# Mutating a nanobody against a bacterial UPF0033 protein

A glutamate on a helix of the target, a bacterial UPF0033 domain-containing protein, lay cradled by the CDR2 loop of a nanobody. A structure prediction model supplied every structure and binding change described here, and nothing was measured at the bench.

Target sequence: MTADATVDARGTLCPVPIIWAAEKMRSLQPGEVLEVLATDVAVLEDLPAWCSATGHAFLGFETELPVYRGYARHRP

Starting nanobody: QVQLVESGGGSVQAGGSLRLSCAASGVTSGIIVMGWFRQAPGKQREFVAAIGWRSGRTYYADSVKGRFTITRDNAKNTMYLQMDSLKPEDTAVYYCNAQRLDPTYRGEEYWGQGTQVTVSS

Predicted structure:
């Protein structure tokens, strides 16, 4: 999937990937896509839950284990 | 592929309580988050609460913290929302939401048909 920005949170633990994703998302425009790279399995629940709470669209993951590539689209 | 059925809505007076249920059926393997949203007439749908399906971690909108409690029963594939200290501004249609990953990690989102909650002064 093509993304407009990437946050590299590999090697970090919950809640760091989401903290960094939230920080980066503030610099994106509505409709733009953020890619989050993570190795902590908690991201599988944390990223979609964060999207639900913020109104961003959770798009899914692409994986090349041990790396999860998560994708979220900035809220309208 | 996933069906969500809400129940437990109704009318109560301010200060009262209600408990909503949402049962998931169909292809429920891969559900990662379940949650509640609500929409009052003429307003945008807003987030209420969510629960991580495996971890049990909970998330709440500021407007409901301390009054609402989300729980899950994984064996029954059912999520609950206990709503206490209800206020007229909680009046809305409440929607169950589920987020699922398929085996290729693509995200899927499912919605229930909604249940009405009405809180009178």
């Amino acid at each position: 999937m093509t993304a407009d920005a990437t946050v590299d949170a590999r090697g970090t633990l919950c809640p760091v990937p989401i903290i960094w994703a939230a920080e980066k998302m503030r610099s994106l425009q509505p409709g733009e896509v953020l890619e989050v790279l993570a190795t902590d399995v908690a991201v599988l629940e944390d990223l979609p839950a964060w999207c639900s709470a913020t109104g961003h669209a959770f798009l899914g993951f692409e994986t090349e284990l041990p790396v999860y590539r998560g994708y979220a689209r900035h809220r309208p | 592929q996933v069906q969500l059925v809400e129940s437990g809505g109704g009318s109560v007076q301010a200060g009262g309580s209600l408990r909503l249920s949402c049962a998931a059926s169909g292809v429920t393997s891969g559900i990662i988050v379940m949650g509640w949203f609500r929409q009052a007439p003429g307003k945008q749908r807003e987030f209420v609460a969510a629960i991580g399906w495996r971890s049990g971690r909970t998330y709440y909108a500021d407007s409901v913290k301390g009054r609402f409690t989300i729980t899950r029963d994984n064996a029954k594939n059912t999520m609950y929302l206990q709503m206490d200290s209800l206020k007229p501004e909680d009046t809305a249609v409440y929607y169950c939401n589920a987020q699922r990953l398929d085996p290729t990690y693509r995200g899927e989102e499912y919605w229930g048909q909604g249940t009405q909650v009405t809180v009178s002064s």

Numbering is sequential along each chain, without an antibody scheme. The glutamate was target Glu45, and its helix continued through Asp46, Pro48, Ala49, Ser52 and Ala53, facing CDR1, CDR2 and the framework. CDR3 reached over to the target strand carrying Phe58 and Phe61. All mutations were in the nanobody, and each variant was compared with the parent sequence, the best design up to that point.

## Val33Ala and Trp53Val

Val33 in CDR1 rested against target Glu45, Pro48 and Ala49, while the backbone of Trp53 in CDR2 hydrogen-bonded to Glu45. Shrinking both was predicted to destabilize the complex severely, leaving no reliable binding mode. Lost helix packing or a loosened CDR2 could have been responsible.

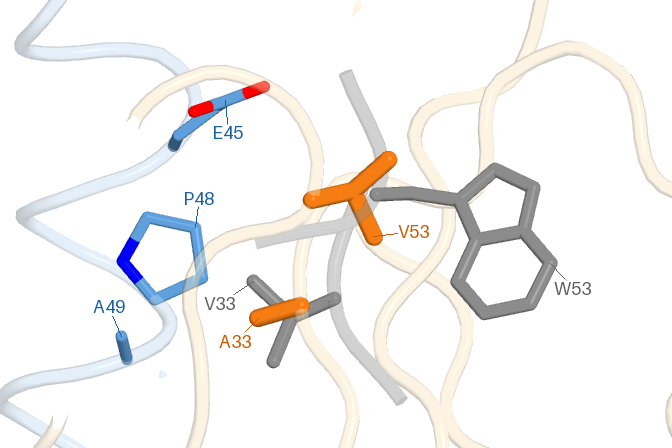
Val33Ala and Trp53Val near target Glu45, Pro48 and Ala49, with old side chains gray, new ones orange and target residues blue. Each close-up shows one of several predicted models, with close polar atoms joined by dashes; some don't hold up in repeat predictions, and the text doesn't count them.

## Glu108Ser

Glu108 in CDR3 had no persistent contact with the target. With serine there, predicted binding was sharply reduced and the nanobody's placement became uncertain. The contacts offered no explanation, though the glutamate may have supported the loop's shape.

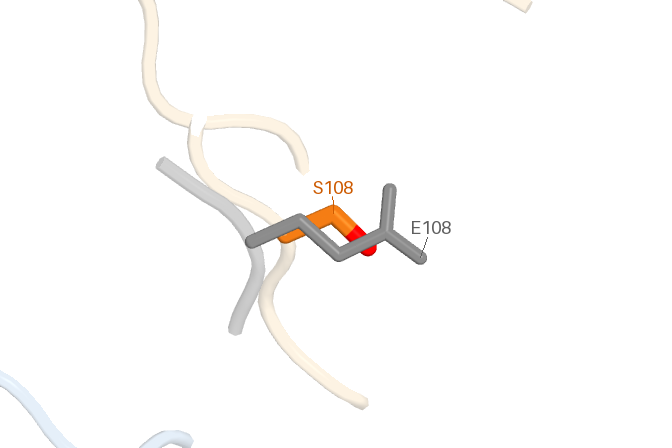
Glu108Ser, with no target residue near enough to draw.

## Gly52Val and Ser55Glu

In CDR2, Gly52 grazed target Glu45, and Ser55 hydrogen-bonded to it through both backbone and side chain. This variant underperformed badly in silico and could not be placed with confidence. Valine may have crowded the loop, or the new carboxylate may have repelled Glu45.

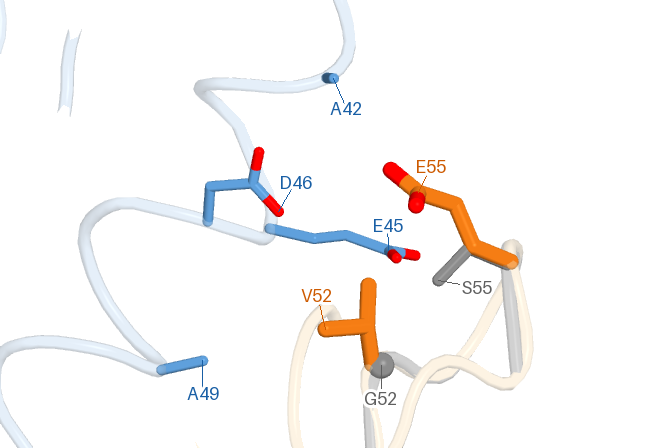
Gly52Val and Ser55Glu laid onto the parent's pose, near target Glu45 and Asp46.

## Asn97Ser and Tyr105Trp

In CDR3, Asn97 brushed target Ser52, while Tyr105 nestled among Leu44, Phe61, Thr63 and Tyr68, pairing its backbone with that of Phe61. The variant was predicted to bind more tightly and became the parent sequence. Ser97 made no lasting contact, and Trp105 kept the tyrosine's partners. The larger indole plausibly filled this mostly hydrophobic patch better, but neither mutation was tested alone.

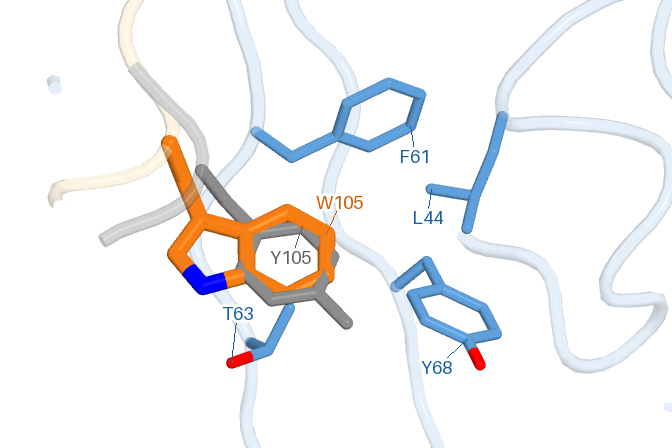
Tyr105Trp among target Leu44, Phe61, Thr63 and Tyr68.

## Arg54Lys

Arg54 in CDR2 hydrogen-bonded to target Glu45 through its backbone. Lysine greatly reduced predicted binding, and no dependable pose emerged. Since it retained both the backbone and the positive charge, the contacts did not account for this.

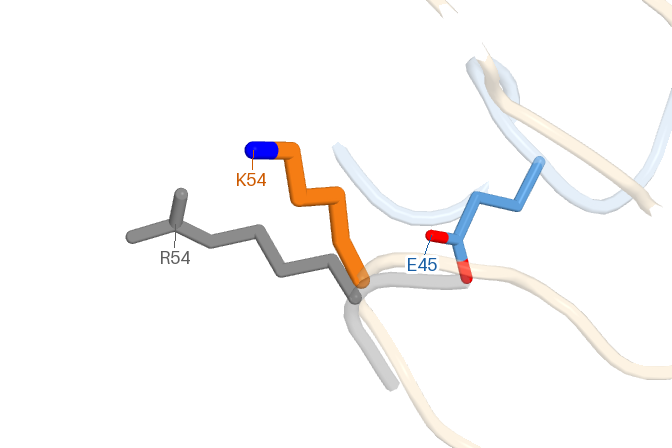
Arg54Lys laid onto the parent's pose, beside target Glu45.

## Ser55Glu and Gln99Ser

Ser55 helped hold target Glu45, while Gln99 in CDR3 lay against Pro48 and hydrogen-bonded to its backbone. Together the mutations were predicted to destabilize the complex strongly, and its arrangement was left in doubt. Charge repulsion was again a suspect, as was serine's shorter reach toward Pro48.

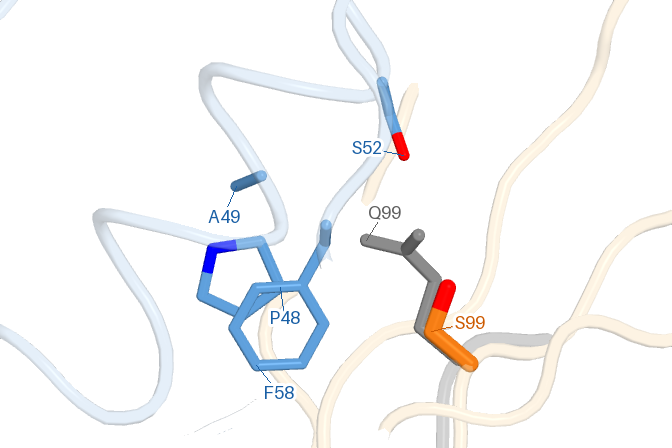
Gln99Ser laid onto the parent's pose, near target Pro48, Ser52 and Phe58.

## Ser55Val and Leu101Phe

This variant changed Ser55, the partner of target Glu45, and CDR3's Leu101, which touched Phe58 and Phe61. It was predicted to bind far more weakly, with no trustworthy pose. Valine lacks serine's hydrogen-bonding hydroxyl, and phenylalanine may have been too bulky against the target's rings.

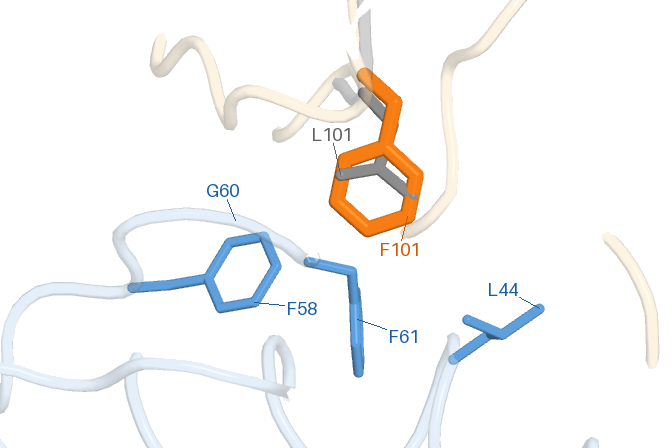
Leu101Phe near target Phe58 and Phe61.

## Gly107Ala

Gly107 in CDR3 formed a backbone-to-backbone hydrogen bond with target Leu59. Alanine improved predicted binding and was carried forward. It kept that bond and added packing against Phe58 and Leu59, although Gln99 lost its hydrogen bond to Pro48. The methyl group probably filled a small hydrophobic gap and may have stiffened the loop.

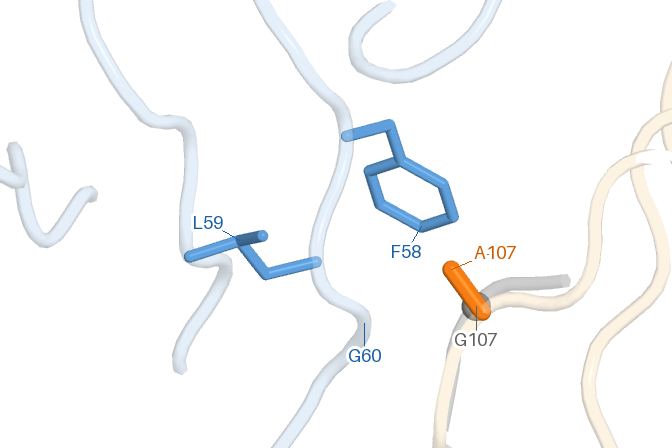
Gly107Ala beside target Phe58, Leu59 and Gly60.

## Gln99Asn

Gln99 now touched target Pro48 and hydrogen-bonded to Ser52. With asparagine, predicted binding was essentially unchanged, so the parent sequence stayed. The shorter amide still met Pro48 but lost the bond to Ser52, suggesting that this bond contributed little.

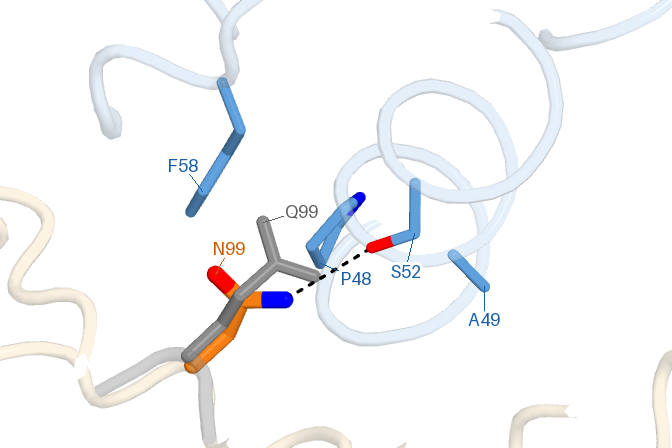
Gln99Asn near target Pro48 and Ser52.

## Tyr59Arg and Leu101Tyr

Tyr59 in CDR2 covered target Ala49 and hydrogen-bonded to Asp46, while Leu101 leaned on Phe58 and Phe61. The pair underperformed by a wide margin in silico, yielding no credible complex. Arginine might complement Asp46, but it probably made a poor cover for Ala49. Tyrosine may also have overfilled the leucine's space.

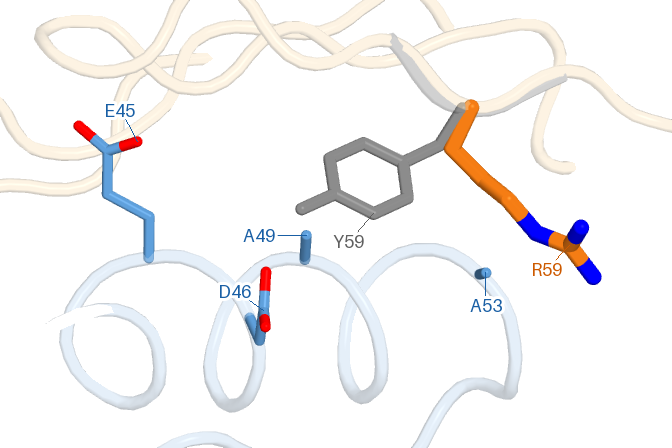
Tyr59Arg laid onto the parent's pose, near target Asp46 and Ala49.

## Ile32Lys

Ile32 in CDR1 sat against target Pro48 and Phe58. Lysine was predicted to weaken binding drastically, and the model could not settle on a pose. Burying a charge against these nonpolar residues was the likely cost.

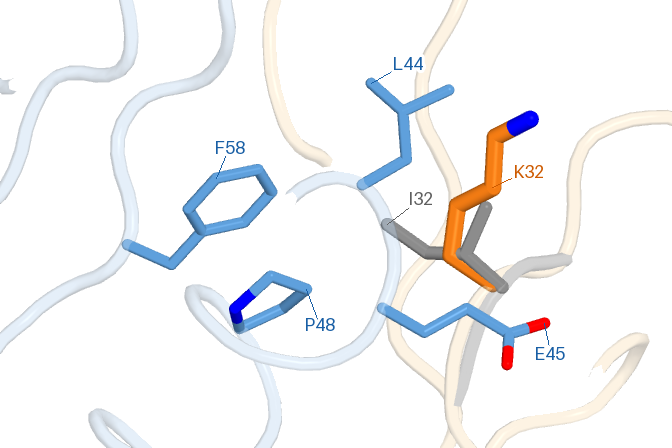
Ile32Lys laid onto the parent's pose, near target Pro48 and Phe58.

## Tyr59Ile and Leu101Ser

Here isoleucine replaced the tyrosine facing target Asp46 and Ala49, and serine replaced the leucine facing Phe58 and Phe61. Predicted binding fell steeply, with no well-defined placement. Losing either the flat ring over the helix or the hydrophobic contact with the strand could explain it.

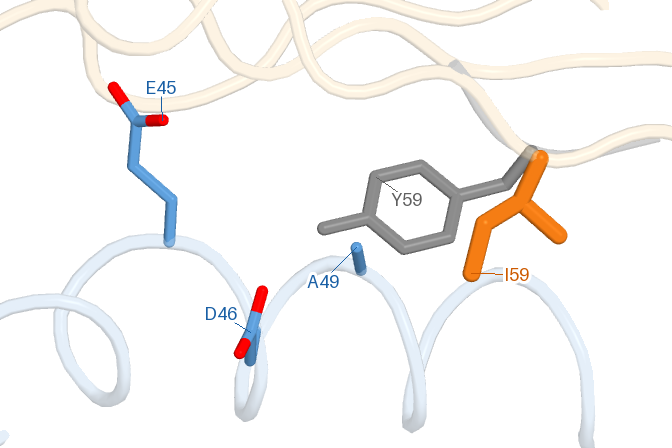
Tyr59Ile laid onto the parent's pose, near target Asp46 and Ala49.

## Gly52Tyr

Nanobody Gly52 made only glancing contact with target Glu45. Tyrosine was predicted to destabilize the complex heavily, leaving the pose unresolved. The glycine probably marked a spot where CDR2 approached the helix too closely to admit a side chain.

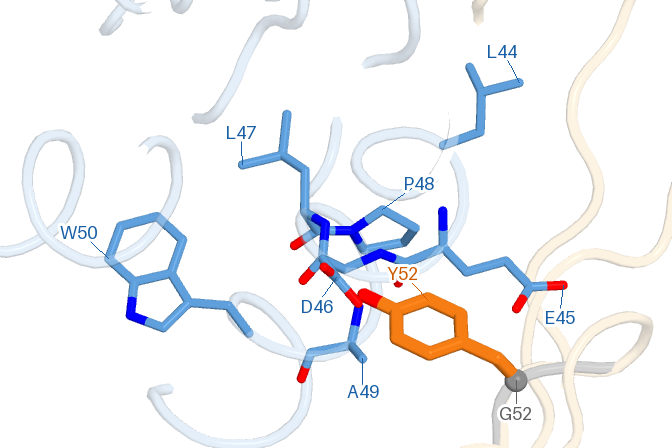
Gly52Tyr laid onto the parent's pose, beside the target stretch from Leu44 to Trp50.

## Val33Ile

Val33 contacted target Glu45, Pro48 and Ala49. Isoleucine performed about equally in silico and was not adopted. It kept the same partners, while Gln99 shifted from Pro48 to Phe58. The site apparently had room for an extra carbon but gained nothing from it.

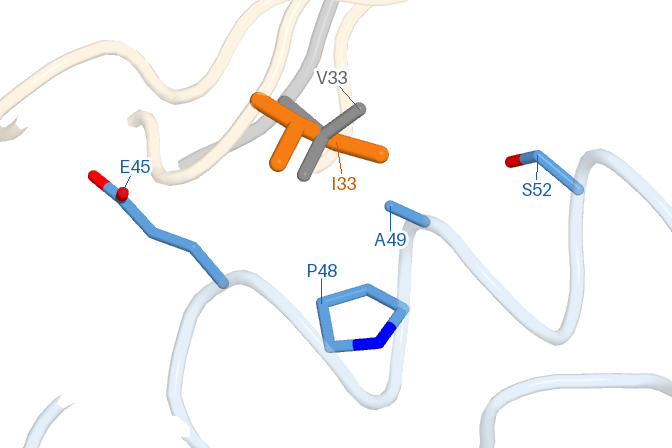
Val33Ile against target Glu45, Pro48 and Ala49.

## Tyr59Ser

This time Tyr59, with its contacts to target Asp46 and Ala49, was mutated alone. The variant was predicted to bind much more weakly and had no convincing pose. Serine retained a hydroxyl but was presumably too short to cover Ala49 or reach Asp46.

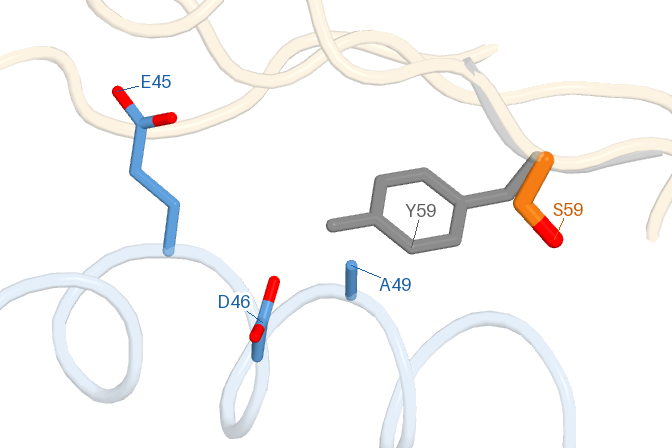
Tyr59Ser laid onto the parent's pose, near target Asp46 and Ala49.

## Ile32Val and Tyr59Phe

Ile32 touched target Pro48 and Phe58, and Tyr59 spanned Asp46 and Ala49. Trimming both was predicted to stabilize the complex, making this the new parent sequence. Val32 kept only Pro48, while Gln99 gained contact with Phe58 and regained its hydrogen bond to the Pro48 backbone. Phe59 still covered Ala49 but no longer bonded to Asp46. The ring thus seemed to matter more than the hydroxyl, though the gain could not be assigned to either mutation.

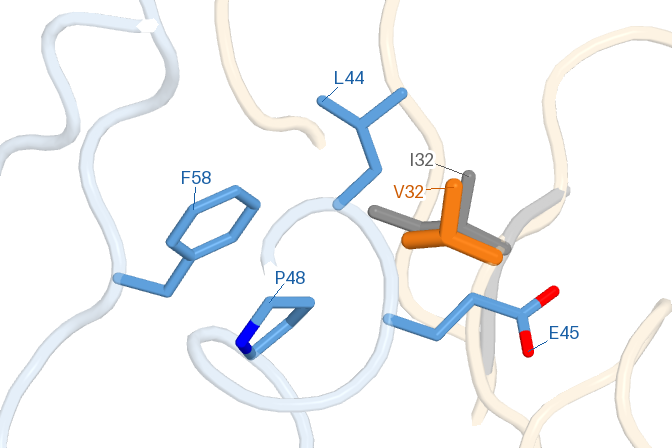
Ile32Val near target Pro48 and Phe58.

## Ser55Gly and Ala107Val

Ser55 hydrogen-bonded to target Glu45, and Ala107 fitted against Phe58 and Leu59, pairing with the Leu59 backbone. Predicted binding was greatly reduced. Gly55 kept only the backbone bond to Glu45, and Val107 kept its packing but lost the backbone pairing. Elsewhere, Val32 moved from Pro48 to Leu44, Gln99 stopped resting on Pro48, and framework Phe37 left target Ser52. The missing hydroxyl, or a branched valine prying CDR3 off the strand, may have shifted the whole interface.

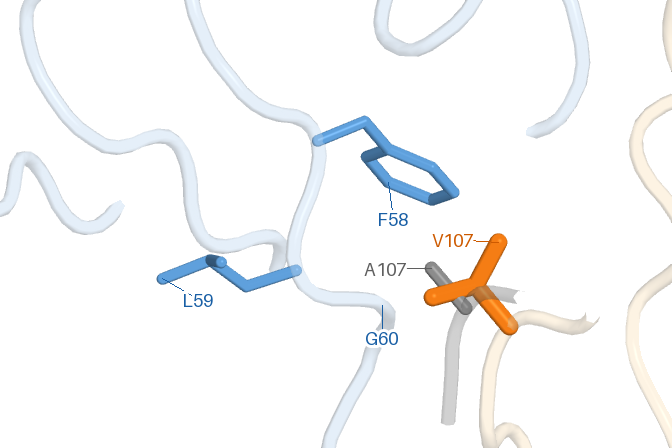
Ala107Val beside target Phe58, Leu59 and Gly60.

## Gly52Ser and Ala107Leu

Gly52 skimmed target Glu45, while Ala107 lay along the strand at Phe58 and Leu59. Enlarging both produced a variant that underperformed severely in silico and could not be reliably positioned. Crowding at either site would fit the earlier variants.

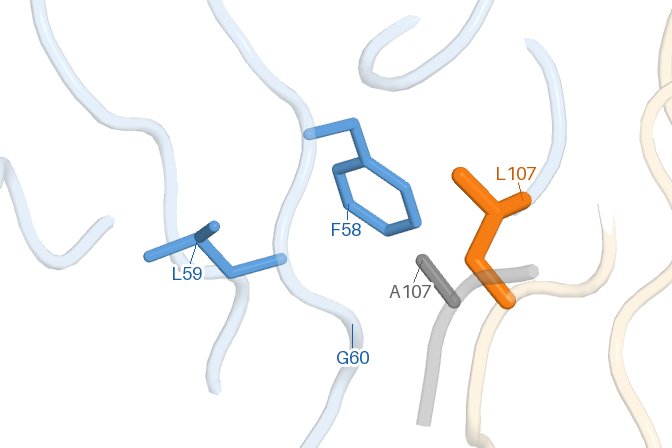
Ala107Leu beside target Phe58, Leu59 and Gly60.

## Arg54Trp

In this parent sequence, Arg54 formed a salt bridge with target Glu45 as well as its backbone hydrogen bond. Tryptophan left predicted binding about the same and was not retained. It preserved the backbone bond and rested against Glu45, so packing may have compensated for the salt bridge. Positive charge appeared dispensable here, and the earlier lysine result remained unexplained.

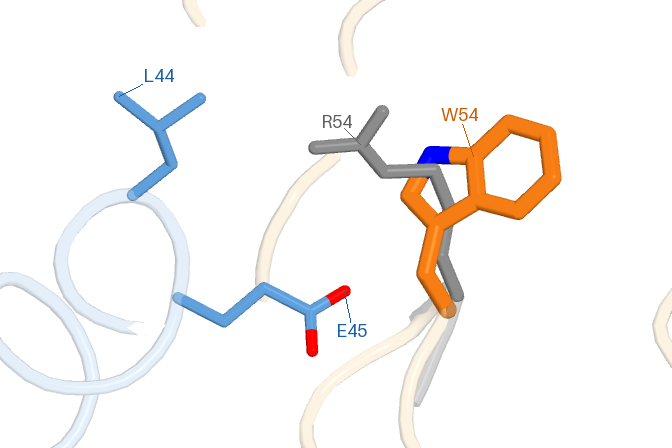
Arg54Trp near target Leu44 and Glu45.

## The final design

The best design carried Ile32Val, Tyr59Phe, Asn97Ser, Tyr105Trp and Gly107Ala. It far outperformed the starting nanobody in silico, and its interface was predicted with confidence.

Final nanobody: QVQLVESGGGSVQAGGSLRLSCAASGVTSGIVVMGWFRQAPGKQREFVAAIGWRSGRTFYADSVKGRFTITRDNAKNTMYLQMDSLKPEDTAVYYCSAQRLDPTWRAEEYWGQGTQVTVSS

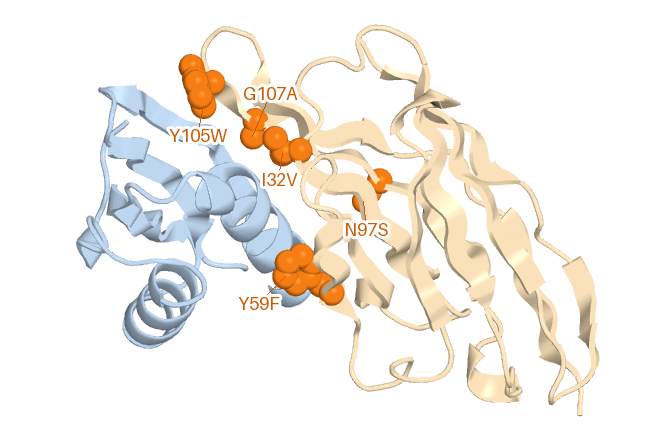
The final complex, with the target pale blue, the nanobody pale orange and the mutated side chains as orange spheres.

## What this target wants from a binder

At the target's acidic residues, the predictions favored a CDR2 that held Glu45 with the backbone of residues 53 to 55 and the Ser55 hydroxyl, while Arg57 formed a salt bridge with Asp46. Every variant that replaced nanobody Gly52 or Ser55 fared much worse, although Ser55 was never changed alone. Position 54 accepted arginine or tryptophan, but lysine was disfavored.

Along the rest of the helix, they favored nonpolar cover: valine or isoleucine at nanobody positions 32 and 33 over target Pro48, and an aromatic ring at 59 over Ala49. Framework Phe37 and Phe47 lay against target Ser52, and position 99 tolerated either glutamine or asparagine.

At the strand, they favored backbone pairing with target Leu59 and Phe61, supported by nanobody Leu101, a large aromatic at 105 and a small alanine at 107. Arg106, never varied, added a salt bridge to target Glu62.

The predictions argued against a charge at nanobody position 32, bulk at 52 and loss of the ring at 59. Side chains larger than alanine at 107 and replacements for Leu101 also looked risky, though they were tested only alongside other mutations. Even Glu108, with no steady target contact, appeared worth preserving.